User: The target is an RNA polymerase sigma factor 70 region 4 type 2 domain-containing protein from Bacillota.

Target sequence: MVKGVRKQDFWVYDTYPCSKFSISVESIKVIIENEILYQALDMLSGKRLEIILLSYFVELTDKEIGKIMSIPKSSVQYNRNVALQQMRKMMEEYTKE

Starting antibody Fv, numbered sequentially along each chain: VH: EVQLVESGGGLVQPGGSLRLSCAASGLTFSNYQMRWVRQAPGKGLEWVSLISAFGVTLYADSVKGRFIISRHNSKNILYLQMNSLRAEDTAVYFCARVENLTRKYVWGQGTAVTVSA VL: DIQLTQSPSFLSASVGDRVTITCRASQGILYYLAWYQQKPGRAPKLLIYAASKLQSGVPSRFSGSGSGTVFTLTISSLQPEDFATYYCQQSYDYPETFGQGTKLEIK

Here is the predicted structure of the unmutated complex.
């Protein structure tokens, strides 16, 4: 289990009608059916998006992600935490509407 | 089919203001991030600003504090308010829609802004 | 900011030639690299996204390769309509930046 967020937390909780969106990460096709989750992911930079997808959809460790992205494990952990905070804030703002 | 049409360009003096508009059709405008990108005569493409679907904004350092990006979702219009214009702001300004997580740009045709005395 | 440097900045070639344009990033950007074609007075047109994926409707003579810091756009057999300026663009980190462009002209 990676810190603070499970894979299941990204796929659940559709409070609105949603469109299916698919992306490929390391040859794995990821389907996003939650509009609120999709919008939160959409706001991330490519770096932070990659980290989130590798961590929670491909379920790689921060060490493995760091090797793939050629950055230190500590940088992966930092960017993942910032990305989760940004996503949480965006999802909270979206649902207040 | 997505179409983006920019307008509001023209000739303006240094220190002046101008508001660009981008009318979007063929899409659910409120769902997409939008961009302004400019191109000076004979030069390359330069990112200017972005606005998220939720209204979060970011600016290039060269325009920060002078330009304001905004959107009116019910009218399907993206705006760029340009204040304190300088000669170096002379360019064709394109609006663009970012296509989902693929980060592909769908471009408008551009509107020309000339800043000269 | 991530800087993208294209080489060459200017290229003269004949119809039928194979041409290669290189884009070098100032840091690793994985596959978050796109190639755009722009003709004078026109908006840019997407050719390649995710470093190597061909956009729908783009002729198969265009191809992209590379990952990390070095990327190439290849046109396998140059056609008259391919004379244009080509830009690479990264979407790995904000701000999303462009290369300076490569102008491809007829020899």
């Amino acid at each position: 289990m990676v810190k603070g967020v499970r894979k299941q937390d990204f796929w659940v909780y559709d409070t609105y009608p949603c469109s299916k969106f698919s992306i490929s990460v390391e040859s794995i096709k990821v389907i996003i059916e939650n509009e609120i989750l999709y919008q939160a992911l959409d706001m991330l930079s490519g770096k932070r998006l990659e980290i989130i997808l590798l961590s929670y959809f491909v379920e790689l460790t921060d060490k493995e992600i760091g090797k793939i992205m050629s950055i230190p494990k500590s940088s992966v952990q930092y960017n993942r935490n910032v990305a989760l905070q940004q996503m949480r804030k965006m999802m909270e703002e979206y649902t207040k509407e | 089919e997505v179409q983006l049409v920019e307008s509001g360009g023209g000739l303006v003096q240094p220190g002046g203001s101008l508001r660009l508009s981008c009318a979007a059709s063929g899409l659910t405008f409120s769902n997409y991030q939008m961009r302004w990108v400019r191109q000076a005569p004979g030069k390359g493409l330069e990112w200017v600003s972005l606005i998220s679907a939720f209204g979060v904004t970011l600016y290039a350092d060269s325009v920060k504090g002078r330009f304001i990006i905004s959107r009116h979702n019910s009218k399907n219009i993206l705006y760029l308010q340009m204040n304190s214009l300088r000669a170096e702001d002379t360019a064709v300004y394109f609006c663009a829609r970012v296509e989902n997580l693929t980060r592909k740009y769908v471009w408008g045709q551009g509107t020309a802004v000339t800043v000269s005395a | 900011d991530i800087q993208l440097t294209q080489s060459p900045s200017f290229l003269s070639a004949s119809v039928g030639d194979r041409v290669t344009i290189t884009c070098r990033a100032s840091q690793g950007i994985l596959y978050y690299l796109a190639w755009y074609q722009q003709k004078p007075g026109r908006a840019p047109k997407l050719l390649i996204y995710a470093a190597s994926k061909l956009q729908s409707g783009v002729p198969s003579r265009f191809s992209g390769s590379g990952s990390g810091t070095v990327f190439t756009l290849t046109i396998s057999s140059l056609q008259p309509e391919d004379f244009a300026t080509y830009y690479c663009q990264q979407s790995y980190d904000y701000p999303e930046t462009f290369g300076q462009g490569t102008k491809l002209e007829i020899k």

Reply: Every structure and binding outcome here comes from prediction rather than measurement.

User: What does light-chain Q55E, in CDR-L2, do?

Reply: It is predicted to be harmless but no help, so the parent sequence stays. Neither glutamine nor glutamate keeps contact with the target, which probably leaves the added charge with little to act on.

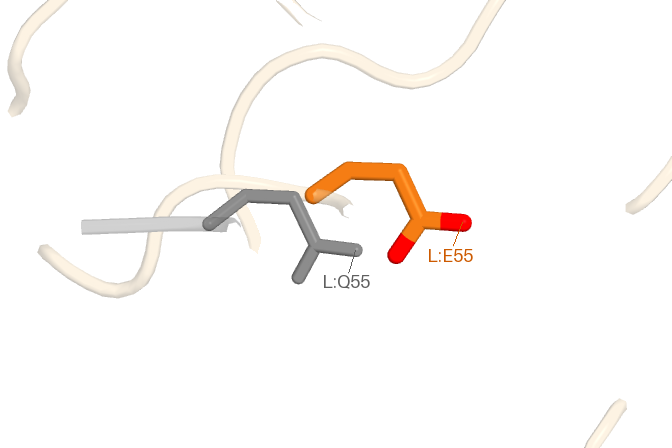
Light-chain Q55E is shown with the old side chain gray and the new one orange; target residues, blue in close-ups, are too distant to appear. Here and below, any dashes link polar atoms that lie close in one sampled model; the text follows the consensus of the predictions, so the two can differ.

User: And heavy-chain V56Y+N100P, in CDR-H2 and CDR-H3?

Reply: Computed binding goes up, and both substitutions enter the parent sequence. V56 rests against target M43, whereas Y56 finds no steady partner. P100 stays against target Y38 but gives up the asparagine's hydrogen bond to it. These contacts don't explain the gain. Proline may stiffen the loop usefully, but neither substitution can be credited alone.

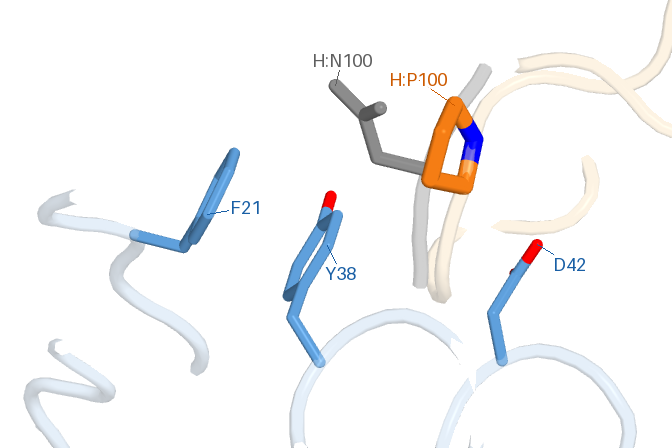
Heavy-chain N100P is shown with target F21, Y38 and D42.

User: What about light-chain Y32S, in CDR-L1?

Reply: The variant is expected to be a much weaker binder and is dropped. Y32 lies against target G46 and E50, hydrogen-bonding to the glycine's backbone and to the glutamate. With serine, the antibody cannot be placed reliably on the target. Serine keeps a hydroxyl but is probably too short to span this site.

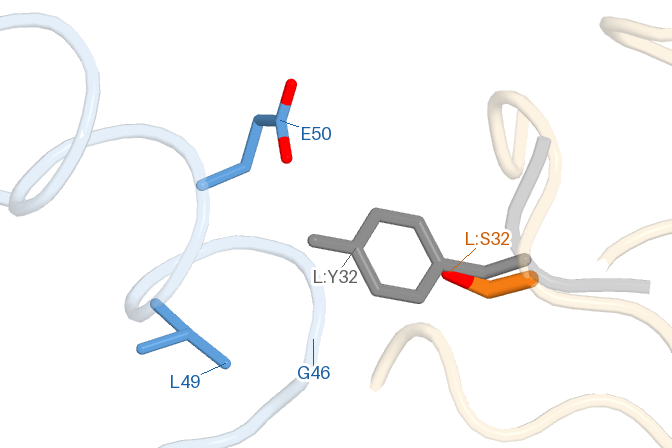
Light-chain Y32S is shown with target G46, L49 and E50.

User: How does heavy-chain R103L + light-chain Y94N fare, in the two CDR3 loops?

Reply: It is far less likely to bind, by the model, so the parent sequence stands. Heavy-chain R103 forms a salt bridge with target D42 and hydrogen-bonds to the backbone of D42 and L44. Light-chain Y94 bonds to the backbone of target M43 and leans on L44 and S45. The variant has no dependable predicted arrangement. Leucine cannot replace arginine's polar bonds, and asparagine lacks tyrosine's reach, so either could be responsible.

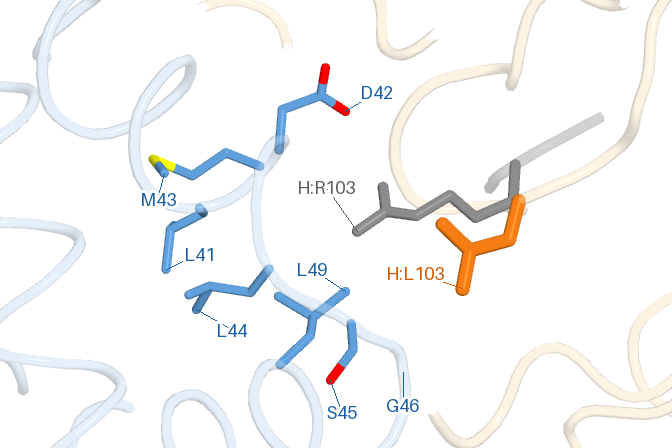
Heavy-chain R103L is shown with target L41 through G46 and L49.

User: What happens with light-chain L30F, in CDR-L1?

Reply: This step is predicted to be helpful and is carried forward. Phenylalanine keeps leucine's contacts with target E50 and M69 and also reaches I68. The larger ring seems to cover more of the hydrophobic patch formed by I68 and M69.

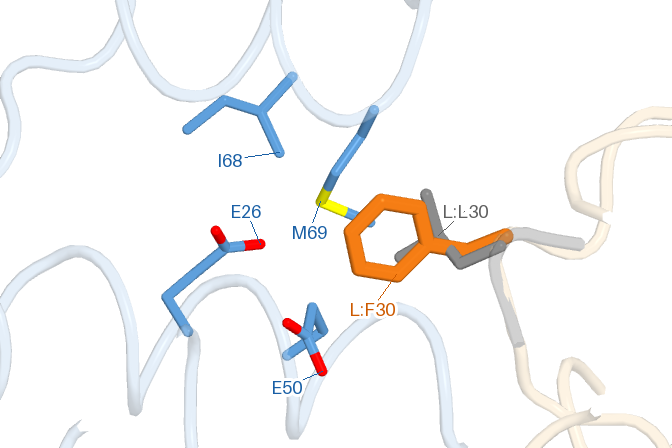
Light-chain L30F is shown with target E26, E50, I68 and M69.

User: And next door, light-chain Y31W?

Reply: Computed binding goes down sharply, and Y31 stays. The tyrosine touches target E50 and hydrogen-bonds to it, while tryptophan leaves the complex too uncertain to read contacts from. The missing hydroxyl or the extra bulk may be the cause.

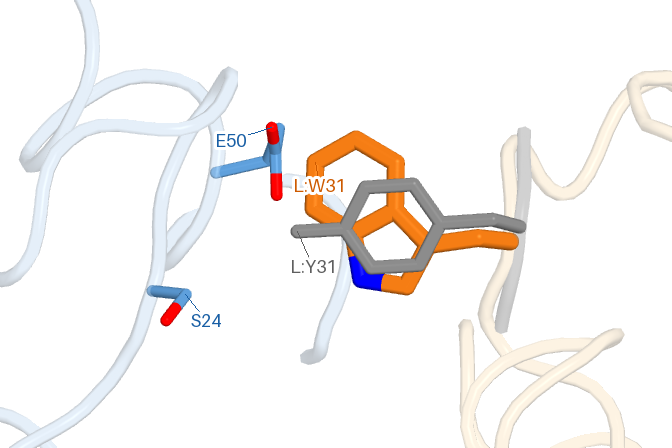
Light-chain Y31W is laid onto the earlier design's pose, beside target S24 and E50.

User: What does heavy-chain L101F do in CDR-H3?

Reply: The result is expected to be a stronger binder and becomes the parent sequence. Both side chains nestle among target I23, Y38, L41, D42 and L49, and the backbone hydrogen bond to D42 persists. With the same partners, the ring plausibly fills this largely hydrophobic pocket better. Elsewhere, heavy-chain Q33 loses contact with target M43.

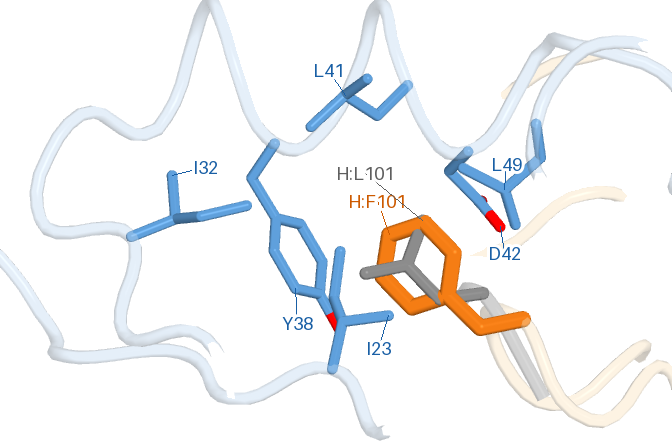
Heavy-chain L101F is shown with target I23, I32, Y38, L41, D42 and L49.

User: How about heavy-chain Y56S+R103L?

Reply: The pair is predicted to be very harmful and is discarded. In the current parent sequence, Y56 does rest on target M43, which serine only grazes. L103 just brushes target G46, with none of arginine's bonds to D42 and L44. Both steps containing R103L fare badly, casting suspicion on it, though neither isolates it.

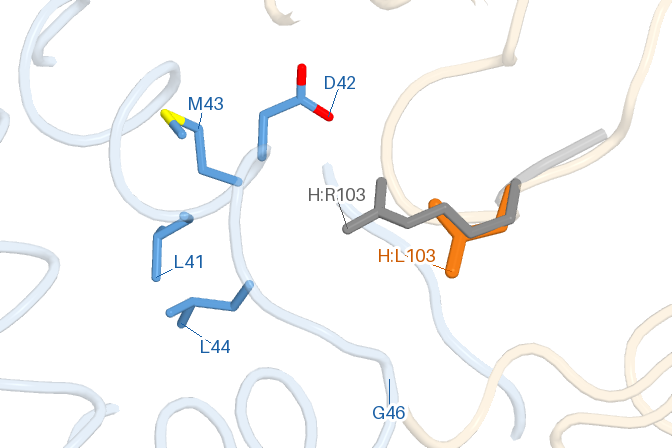
Heavy-chain R103L is shown with target L41 through L44 and G46.

User: What comes of heavy-chain Y56W + light-chain Y32R?

Reply: This design is more likely to bind, by the model, and both substitutions are kept. Heavy-chain W56 sits on target M43 as the tyrosine does. Light-chain R32 still lies against target G46 and E50, trading tyrosine's hydrogen bonds for a salt bridge with E50, while light-chain S91 loses its backbone bond to G46. Unlike serine, arginine offers both length and a complementary charge. That may explain the gain, but the broader tryptophan could also contribute.

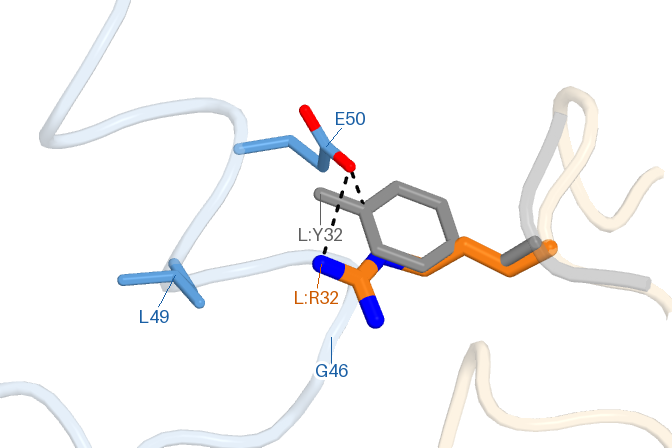
Light-chain Y32R is shown with target G46, L49 and E50.

User: And heavy-chain Q33F, in CDR-H1?

Reply: Computed binding falls steeply, so Q33 remains. Glutamine hydrogen-bonds to the backbone of target D42. Phenylalanine instead presses against D42 and M43, and the antibody shifts on the target. The ring cannot supply that bond and may crowd the site.

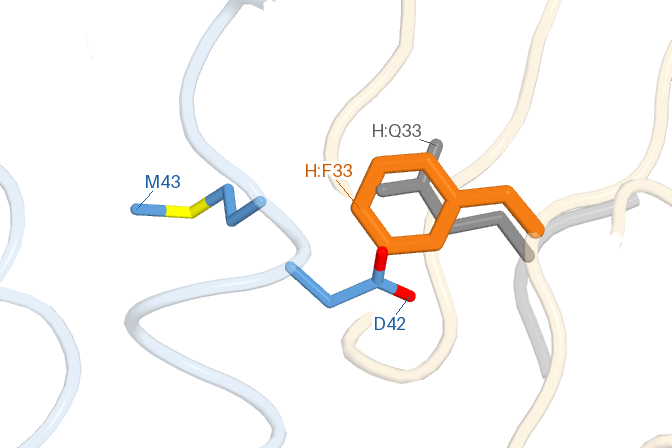
Heavy-chain Q33F is shown with target D42 and M43.

User: What about light-chain D93E, in CDR-L3?

Reply: Predicted binding is about the same, and the substitution is not adopted. Aspartate skims target S45, and glutamate skims S45 and K47. The charge is unchanged, and the extra length apparently adds little.

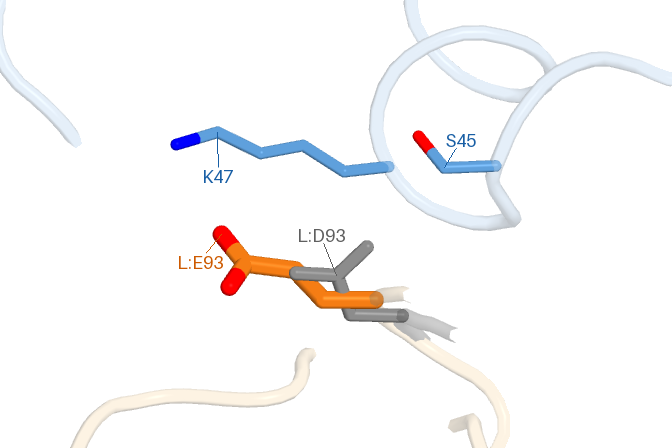
Light-chain D93E is shown with target S45 and K47.

User: How does heavy-chain T28R, in CDR-H1, fare?

Reply: It is predicted to be harmless, without benefit, leaving the parent sequence unchanged. Threonine has no lasting target contact, and even the long arginine only brushes target C18, suggesting a peripheral position.

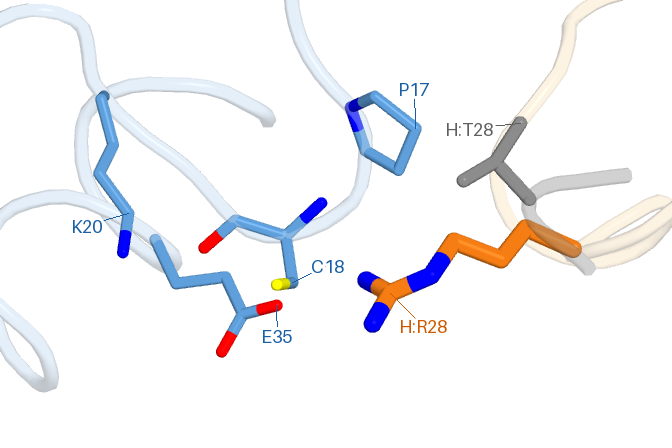
Heavy-chain T28R is shown with target P17, C18, K20 and E35.

User: What does heavy-chain P100N + light-chain F30D do?

Reply: A much weaker binder is expected, and neither substitution is kept. Heavy-chain N100 retains proline's contacts with target Y38 and D42 and adds a hydrogen bond to D42. Light-chain D30, however, loses the ring's packing against target E50, I68 and M69 and puts a negative charge near E50. Light-chain R32 also stops packing against E50, although light-chain D93 gains a salt bridge with target K47. Repulsion and lost hydrophobic cover probably outweigh the new bonds, though removing proline may matter too.

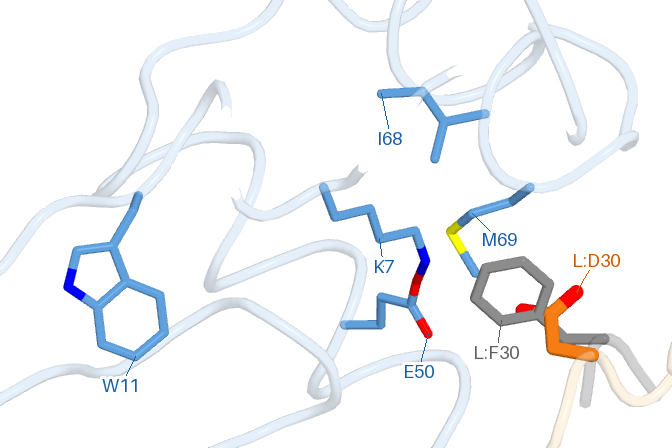
Light-chain F30D is shown with target K7, W11, E50, I68 and M69.

User: And heavy-chain F101T+R103I?

Reply: By the model, binding becomes far less likely, and the parent sequence holds. F101 contacts target Y13, I23, Y38, L41, D42 and L49, whereas threonine reaches only I23 and L49 and loses the backbone bond to D42. I103 has no steady contact to replace arginine's bonds to D42 and L44, and the antibody changes position. An underfilled pocket and a missing salt bridge may both contribute.

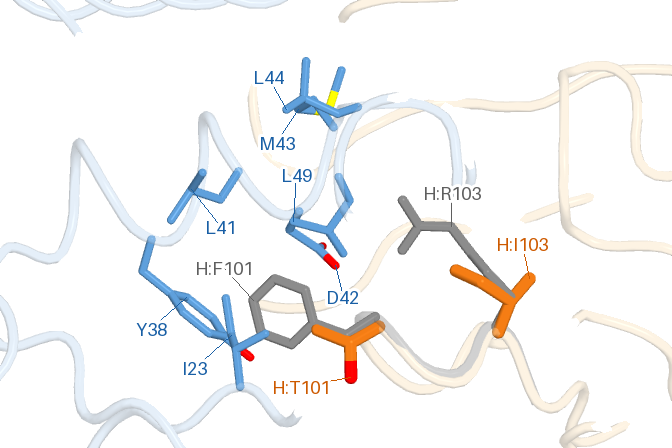
Heavy-chain F101T+R103I is shown with target I23, Y38, L41 through L44 and L49.

User: What happens with light-chain Y31D?

Reply: It is predicted to be very harmful and is set aside. In this parent sequence, Y31 leans on and hydrogen-bonds to target W11 rather than E50. Aspartate holds no target contact, and light-chain R32 loses its packing against E50. Together with Y31W, this suggests the site suits tyrosine's particular combination of ring and hydroxyl.

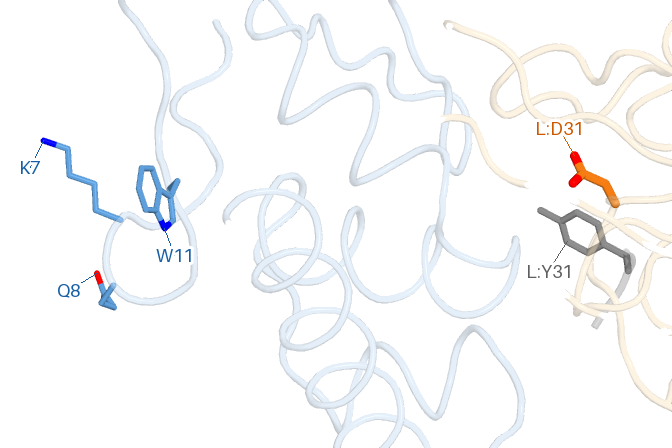
Light-chain Y31D is shown with target K7, Q8 and W11.

User: How about heavy-chain Q33R?

Reply: Computed binding goes down, so glutamine stays. Arginine preserves the hydrogen bond to the backbone of target D42 and adds packing there, so the contacts don't explain the loss. The penalty is smaller than with phenylalanine, consistent with a site that favors hydrogen bonding but tolerates bulk poorly.

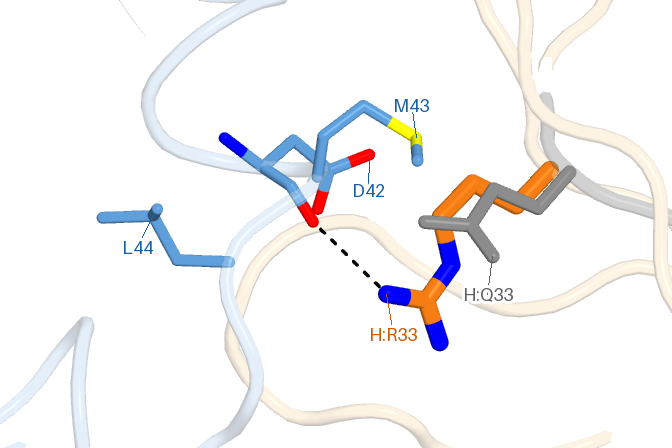
Heavy-chain Q33R is shown with target D42, M43 and L44.

User: Which design comes out best overall?

Reply: The one carrying heavy-chain V56W+N100P+L101F and light-chain L30F+Y32R. It is expected to be a much stronger binder than the start, and its interface is predicted with confidence.

Final sequence: VH: EVQLVESGGGLVQPGGSLRLSCAASGLTFSNYQMRWVRQAPGKGLEWVSLISAFGWTLYADSVKGRFIISRHNSKNILYLQMNSLRAEDTAVYFCARVEPFTRKYVWGQGTAVTVSA VL: DIQLTQSPSFLSASVGDRVTITCRASQGIFYRLAWYQQKPGRAPKLLIYAASKLQSGVPSRFSGSGSGTVFTLTISSLQPEDFATYYCQQSYDYPETFGQGTKLEIK

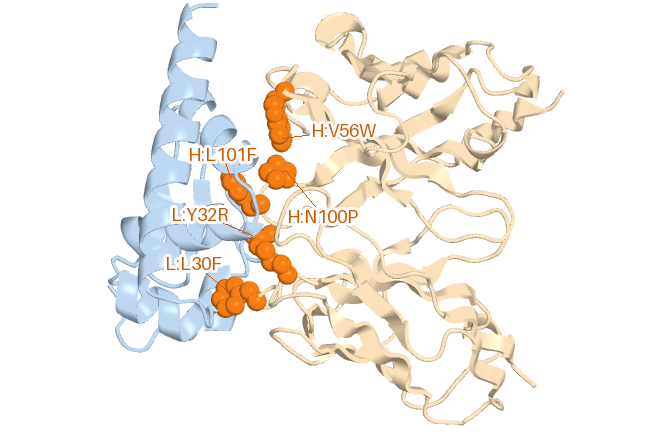
The whole final complex is shown with the target pale blue, the binder pale orange and side chains that differ from the start as orange spheres.

User: What does this target want from a binder?

Reply: The predictions favor aromatic side chains on its hydrophobic patches and positive charges beside target D42 and E50. Heavy-chain F101 fills the pocket around target I23, Y38, L41 and L49, and light-chain F30 covers target I68 and M69. Each improves computed binding by itself. Heavy-chain R103 pairs with D42 and light-chain R32 with E50, while heavy-chain W56 and P100 rest on target M43 and Y38, respectively. Support for those four comes from paired substitutions.

The predictions also favor keeping heavy-chain Q33 for its bond to the target backbone and light-chain Y31 against target W11. Heavy-chain F54 and light-chain Y92 and Y94 add aromatic contacts, though none is tested alone.

They disfavor bulky replacements at heavy-chain 33, serine at light-chain 32, and tryptophan or aspartate at light-chain 31. Less certainly, they argue against an acid at light-chain 30, a small residue at heavy-chain 101 and a hydrophobic one at heavy-chain 103.